An arginine on an exposed loop is the landmark of this site, next to a largely nonpolar patch of helix and loop. The target is the Methylated-DNA-[protein]-cysteine S-methyltransferase DNA binding domain-containing protein of Terasakiispira papahanaumokuakeensis.

Target sequence: MSPGLARLVEVLALLPPGRLMTYGELARQAALGSPRMSARLLGQLPDRERLPWWRIVNAQRRISEHGAQDEQHQRLAEEGLLPDTRGRYPISAFWP

Starting nanobody, numbered sequentially rather than by an antibody scheme: EVQLVESGGGLVQAGGSLRLSCVASGISLSGNILAWYRQPPGNERDWVATIYNEATLYADSVKGRFTVSRDNAKNTLYLQMNSLEPEDTATYYCWDQYTKIWGQGTLVTVSS

Predicted complex (target, then binder):
Amino acid sequence: MSPGLARLVEVLALLPPGRLMTYGELARQAALGSPRMSARLLGQLPDRERLPWWRIVNAQRRISEHGAQDEQHQRLAEEGLLPDTRGRYPISAFWP
Amino acid sequence: EVQLVESGGGLVQAGGSLRLSCVASGISLSGNILAWYRQPPGNERDWVATIYNEATLYADSVKGRFTVSRDNAKNTLYLQMNSLEPEDTATYYCWDQYTKIWGQGTLVTVSS
């Protein structure tokens, strides 16, 4: 596992249920060079079933179009997170 | 099947210490994201601490006083609670993110 992926996995694993983080904030906390790097490494997770990738949304506080957006929406709803009519998640949910 | 069983709760005076245990059966805790939550009487459940491998994170209200740990050989999650305050009074639950299973809870009462 690359050092960058290892740092990302640790940050991601500690993000609590019912809380969100942007790709940019994930990159910052994992000492990655860009939000695109965090998005890329989220596609390389060693354990997608256990690691809470679904808690990462874009800078507009919306789910990105990545192919699993319905699953992401459903998992967030199970954690009590629902978007507004424009698809944006509440600012109050963002970690830290 | 899969169960999480908390123990170690009780009555303690302010400033005291308790160690809670959460024993898992039906799954291995190794490699899982595990957490402690607490529910004060008449209130909603609050996050306390999370552990993943050796990495830990704590709520601000317990940081420096509580320590989460695990013993993979005993399949047990621990919460060491020091310098307890009356506002720490709650039912404490362990939680496994993968199975989404909660334990039954163990009551901690901190008296002044």

All structures and outcomes here are computed, not measured, so real binding may differ. Every swap is in the binder, and each variant builds on, and is compared with, the best design so far.

What happens with Q97->E, where the CDR3 glutamine hydrogen-bonds to target R55 and the backbone of target R50? The variant is predicted to bind far better and is kept. The glutamate forms a salt bridge with target R55, which probably outweighs its nearness to target E79 and binder K100 trading a bridge to target E78 for proximity to target R55.

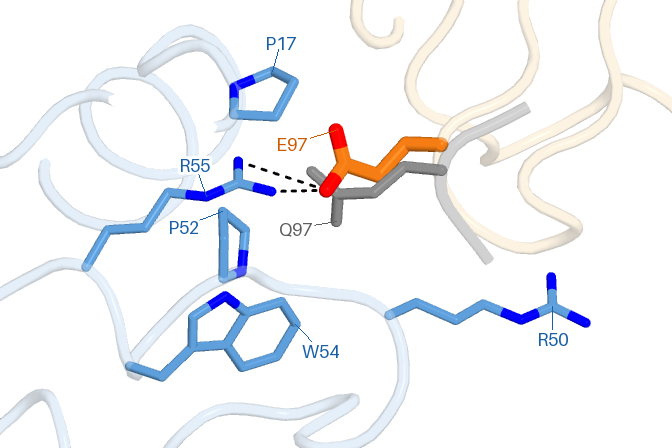
Q97->E near target R50 and R55, with the old side chain gray, the new one orange and target residues blue. In every panel, a dashed line is a polar contact in that particular model; the text goes by what most predictions agree on, which may be fewer bonds.

How do N32->D, L34->N and L57->A fare, when N32 hydrogen-bonds to target R50, L34 has no steady contact and L57 rests against target L14 and W95? The calculation disfavors them. The aspartate gains a salt bridge to target R50, but the alanine no longer reaches target W95; no single swap can be blamed.

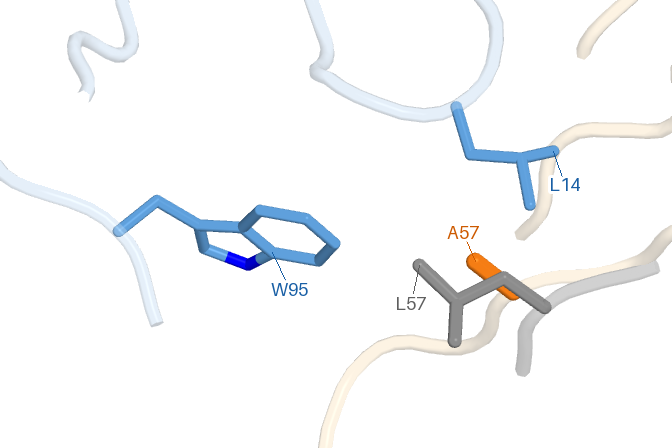
L57->A beside target L14 and W95.

What about Y52->W, L57->V and Y98->E, replacing side chains that touch the target's V9, A13 and L51, its L14 and W95, and its R50, respectively? This is a far poorer predicted binder, with no reliable placement on the target. Tryptophan may be too bulky beside the helix, though the other swaps could contribute.

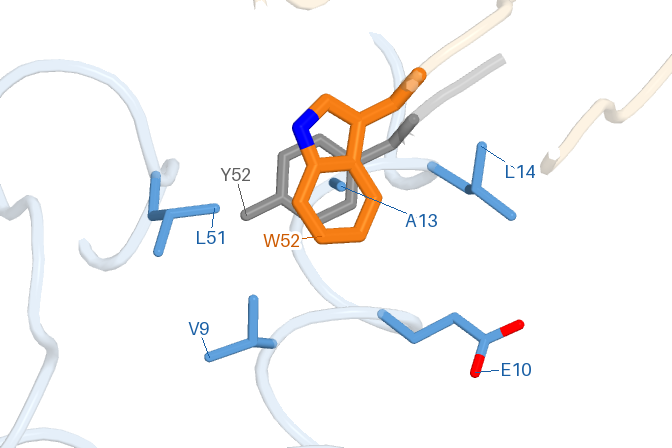
Y52->W near target V9, A13 and L51.

What follows from L57->A at target L14 and W95, E97->D at the bridge to target R55, and T99->N, which lacks a steady partner? Predicted binding is worse. The aspartate only grazes target R50, the alanine loses target W95, and contacts shift elsewhere. The shorter acid plausibly cannot reach target R55.

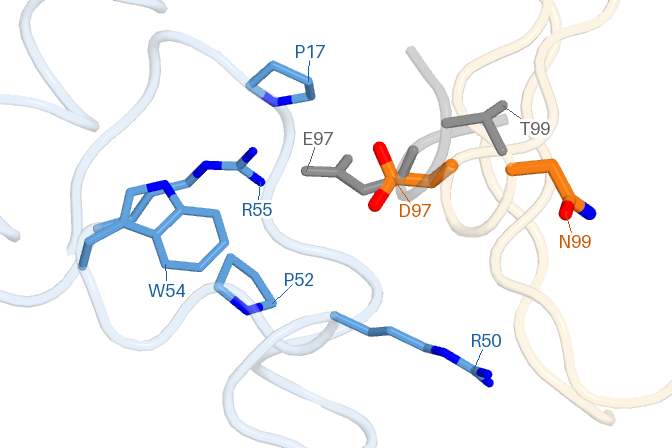
E97->D and T99->N, with target R50 and R55.

How does the design respond to Y52->V on the target helix, L57->P at target L14 and W95, and W95->Y, where the binder's own tryptophan meets target P17? It is strongly disfavored, and its position becomes uncertain. Smaller side chains may cover less nonpolar surface, and proline may distort CDR2.

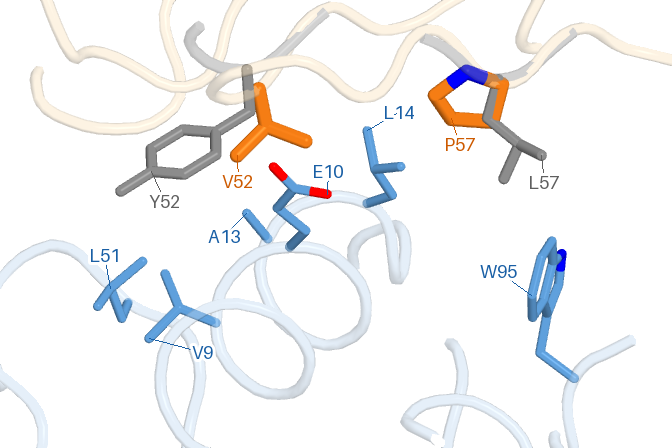
Y52->V and L57->P, overlaid on the earlier pose near target A13, L14 and W95.

What does Y98->D do alone, given that the tyrosine lies against target R50? The variant is predicted to bind far worse, and no dependable complex emerges. Losing the ring's broad contact may cost more than a charge can repay in this particular sequence.

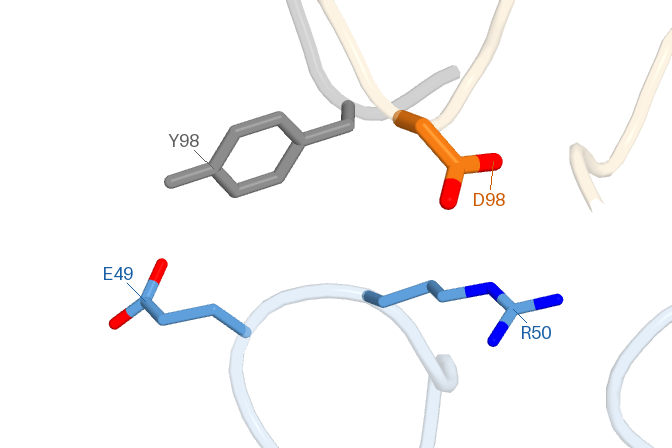
Y98->D beside target E49 and R50.

And L57->F, at the CDR2 leucine touching target L14 and W95? The calculation strongly disfavors it and cannot place the binder with confidence. Both residues are nonpolar, so the ring's size or shape is the likelier problem.

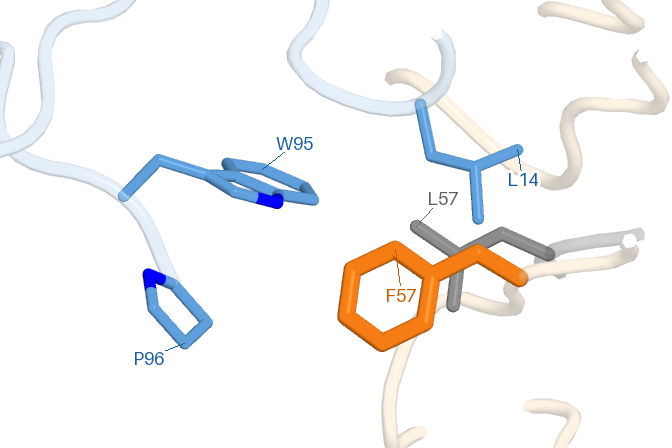
L57->F near target L14, W95 and P96.

What if I33->L at target A13 and Y52->K on the same helix join E97->R at target R55 and Y98->Q at target R50? The result is a much poorer predicted binder with no clear docking position. Added positive charge probably suits this arginine-bearing site badly, though no swap is isolated.

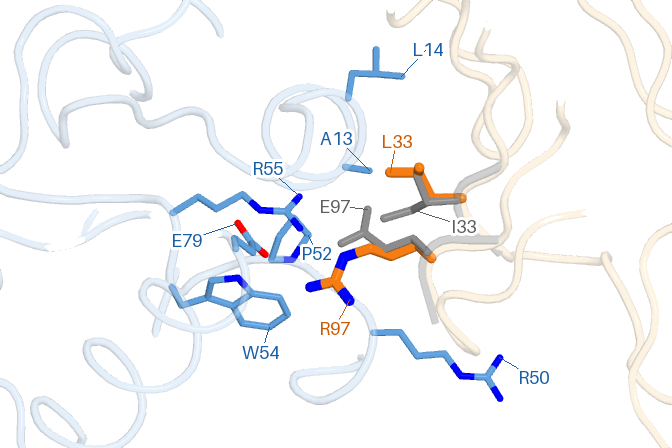
E97->R and I33->L, overlaid on the earlier pose near target A13, R50 and R55.

How do I33->Y, Y52->L and A55->G fare, replacing residues that together cover target V9, E10, A13 and L51? They are predicted to bind far worse, leaving the new contacts uncertain. Redistributing bulk may spoil the close fit against the helix.

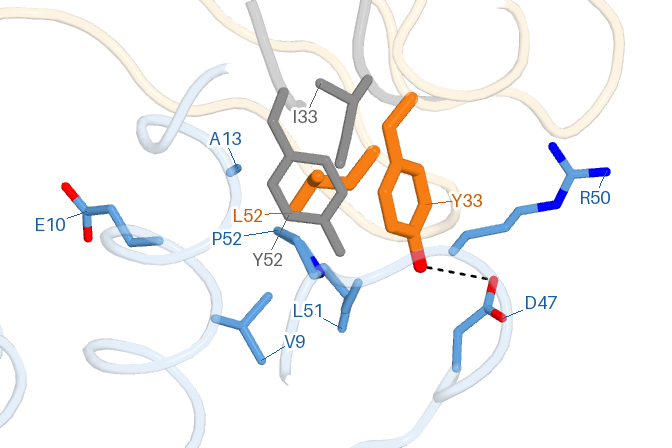
I33->Y and Y52->L near target V9, A13 and L51.

What comes of N32->P and Y98->K, both at contacts with target R50, plus E97->G at the bridge to target R55? The calculation heavily disfavors the set, and no arrangement is convincing. Removing an acid while adding a lysine near two arginines is a likely cost.

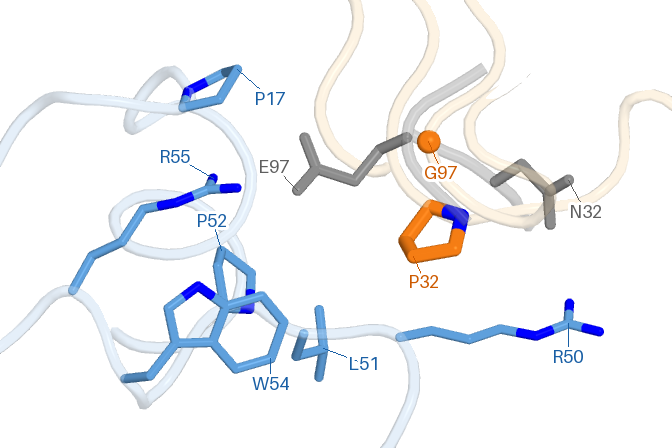
E97->G and N32->P, overlaid on the earlier pose near target R50 and R55.

What about T50->W at target L14, Y52->Q on the helix, L57->Y at target L14 and W95, and binder W95->Y at target P17? Predicted binding is far worse, without a trustworthy pose. Two new rings around target L14 may overcrowd it.

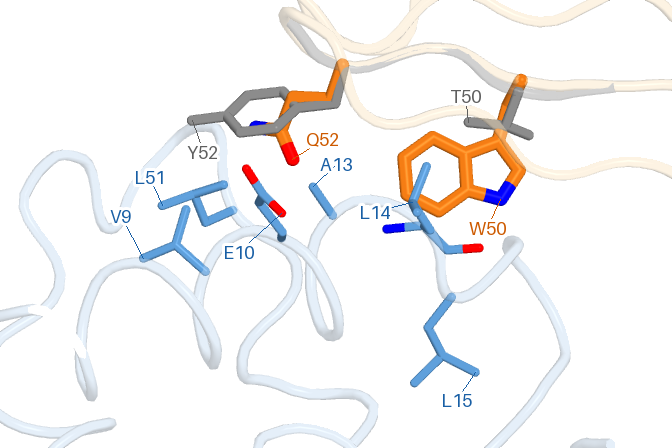
Y52->Q and T50->W, overlaid on the earlier pose near target A13 and L14.

What happens when S28->T, at a position without steady contact, accompanies L57->A at target L14 and W95 and Y98->D at target R50? The variant is predicted to bind better, and all three swaps carry forward. The aspartate lies against target R50 and forms a salt bridge, while the alanine retains only target L14.

The interface also rearranges: binder I33 gains target R50 as binder N32 loses its hydrogen bond, binder Y37 replaces binder W95 on target P17, and binder Y52 trades target L51 for E10. Since Y98->D alone is strongly disfavored, the accompanying swaps may permit a shift that accommodates the acid.

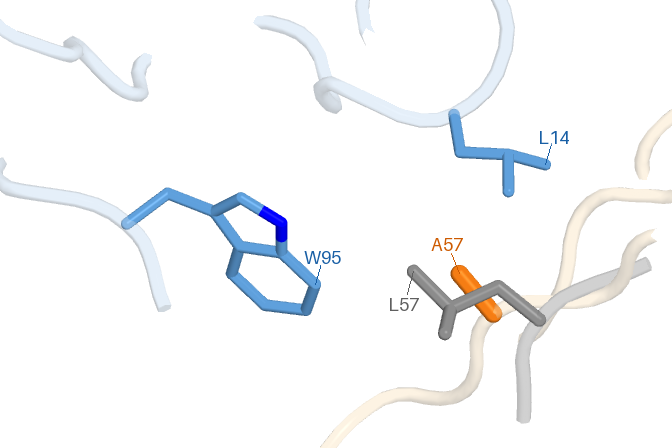
L57->A beside target L14 and W95.

How do S30->K, L34->N, T56->A and T99->N fare, when T56 just brushes target L14 and the rest have no steady partner? The calculation favors them, making this the best design so far. The contacts are essentially unchanged and do not explain the gain.

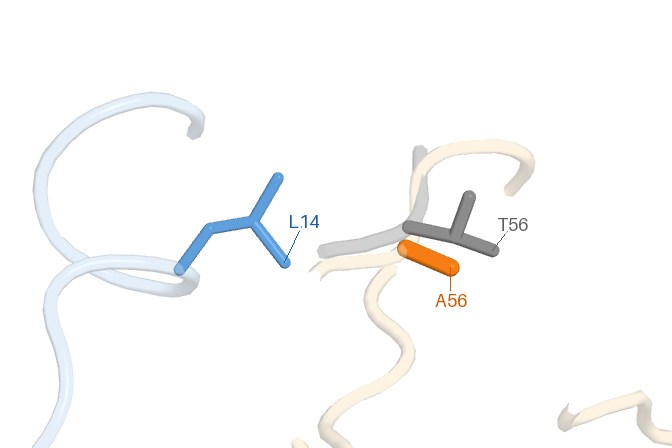
T56->A beside target L14.

What about N32->W and Y58->W, at residues that graze target R50 and W95 respectively, with I33->W at target A13 and R50 and Y52->I at target V9, E10 and A13? This is a far poorer predicted binder, with no settled position. Three tryptophans may be more than the interface can hold.

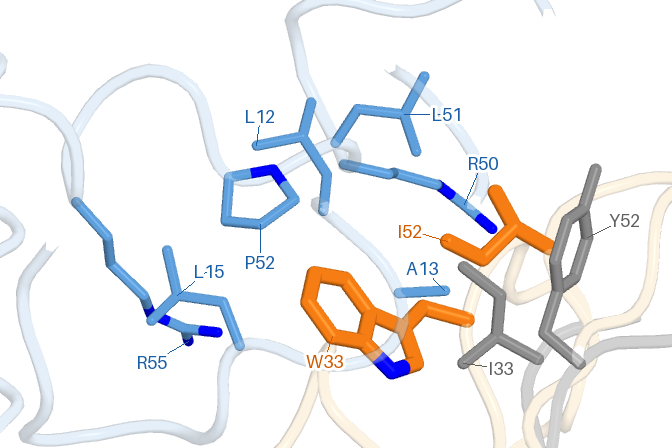
I33->W and Y52->I near target A13, R50 and L51.

What does I33->S do alone, at the CDR1 residue spanning target A13 and R50? It is predicted to bind much worse, and the pose becomes unreliable. A small polar serine probably cannot replace the nonpolar bulk linking the target's helix and loop.

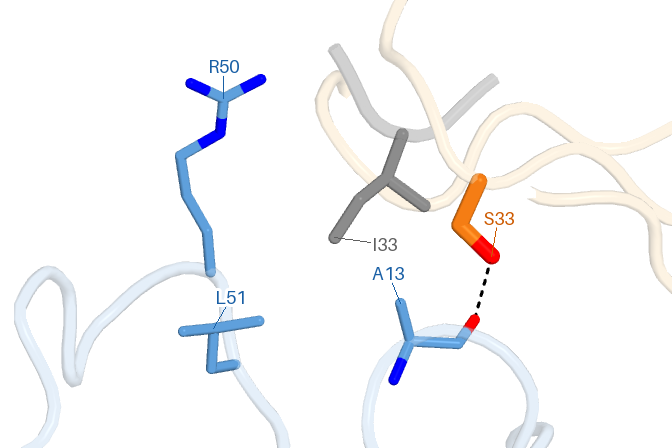
I33->S near target A13, R50 and L51.

And I33->K at target A13 and R50, with T50->L at target L14 and Y58->A at the fringe of target W95? The calculation strongly disfavors them and yields no credible complex. Lysine beside target R50 may be repelled, although the other swaps could also matter.

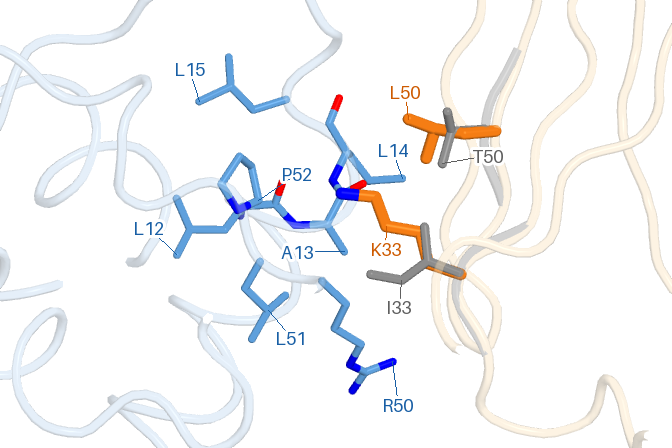
I33->K and T50->L, overlaid on the earlier pose near target A13, L14 and R50.

What follows from G31->N, where the backbone hydrogen-bonds to target R50, A55->R against target E10, and D98->Y at the bridge to target R50? Predicted binding is far worse. The new arginine forms a salt bridge with target E10, and the tyrosine meets target R50 through packing and a backbone hydrogen bond. However, target R50 loses its salt bridge and its contacts with binder positions 31 and 33, which probably outweighs those gains.

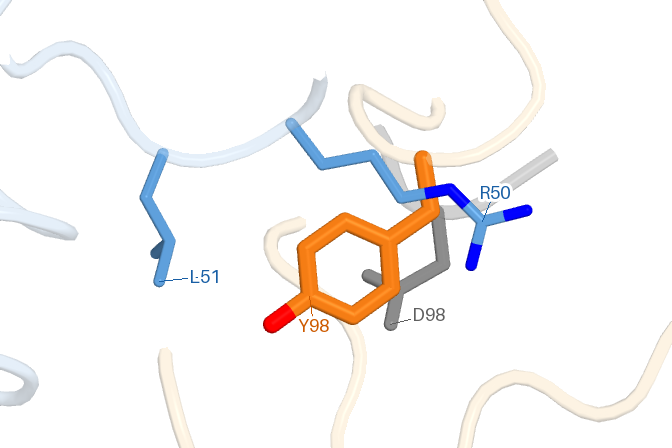
D98->Y beside target R50 and L51.

How do A55->G and A57->V, at target E10 and L14, combine with E97->K, whose glutamate now rests on target R50, and K100->L, whose lysine hydrogen-bonds to the backbone of target E49? They make a much poorer predicted binder that cannot be placed reliably. Charge reversal beside the target's arginines is one plausible cause.

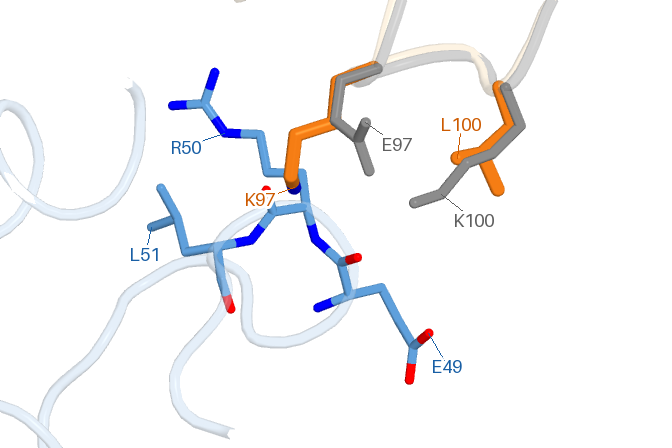
E97->K and K100->L, overlaid on the earlier pose near target E49 and R50.

The overall best design carries S28->T, S30->K, L34->N, T56->A, L57->A, Q97->E, Y98->D and T99->N, and is predicted to bind far better than the start, with a confidently modelled interface.

Final sequence: EVQLVESGGGLVQAGGSLRLSCVASGITLKGNINAWYRQPPGNERDWVATIYNEAAAYADSVKGRFTVSRDNAKNTLYLQMNSLEPEDTATYYCWDEDNKIWGQGTLVTVSS

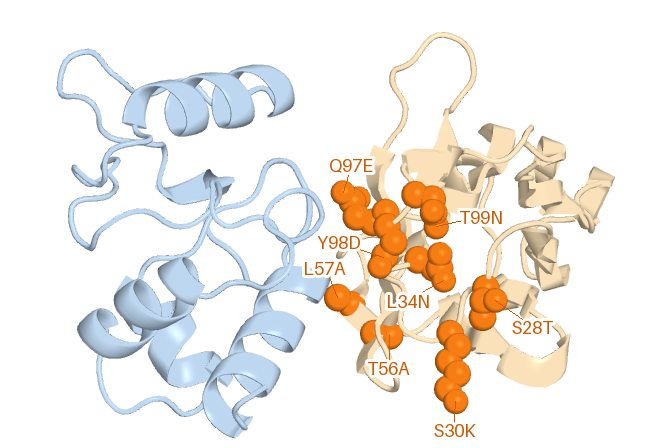
The final complex, with the target pale blue, the binder pale orange and side chains that differ from the start as orange spheres.

The predictions favor a binder that surrounds target R50 with the backbone of G31, a nonpolar I33 and acids at 97 and 98. Glutamate at 97 helps by itself, whereas aspartate at 98 is favored only alongside other swaps. Binder K100 holds the neighboring backbone of target E49.

Along the target helix, they favor retaining the binder's aromatic Y52, though it is never swapped alone, with compact T50, A55 and A57. The framework rings Y37 and W47 together cover target P16, P17 and W95. The calculations argue against serine at binder position 33 and phenylalanine at 57 and, less directly, against positive charge at 33, 97 or 98 and several added bulky rings.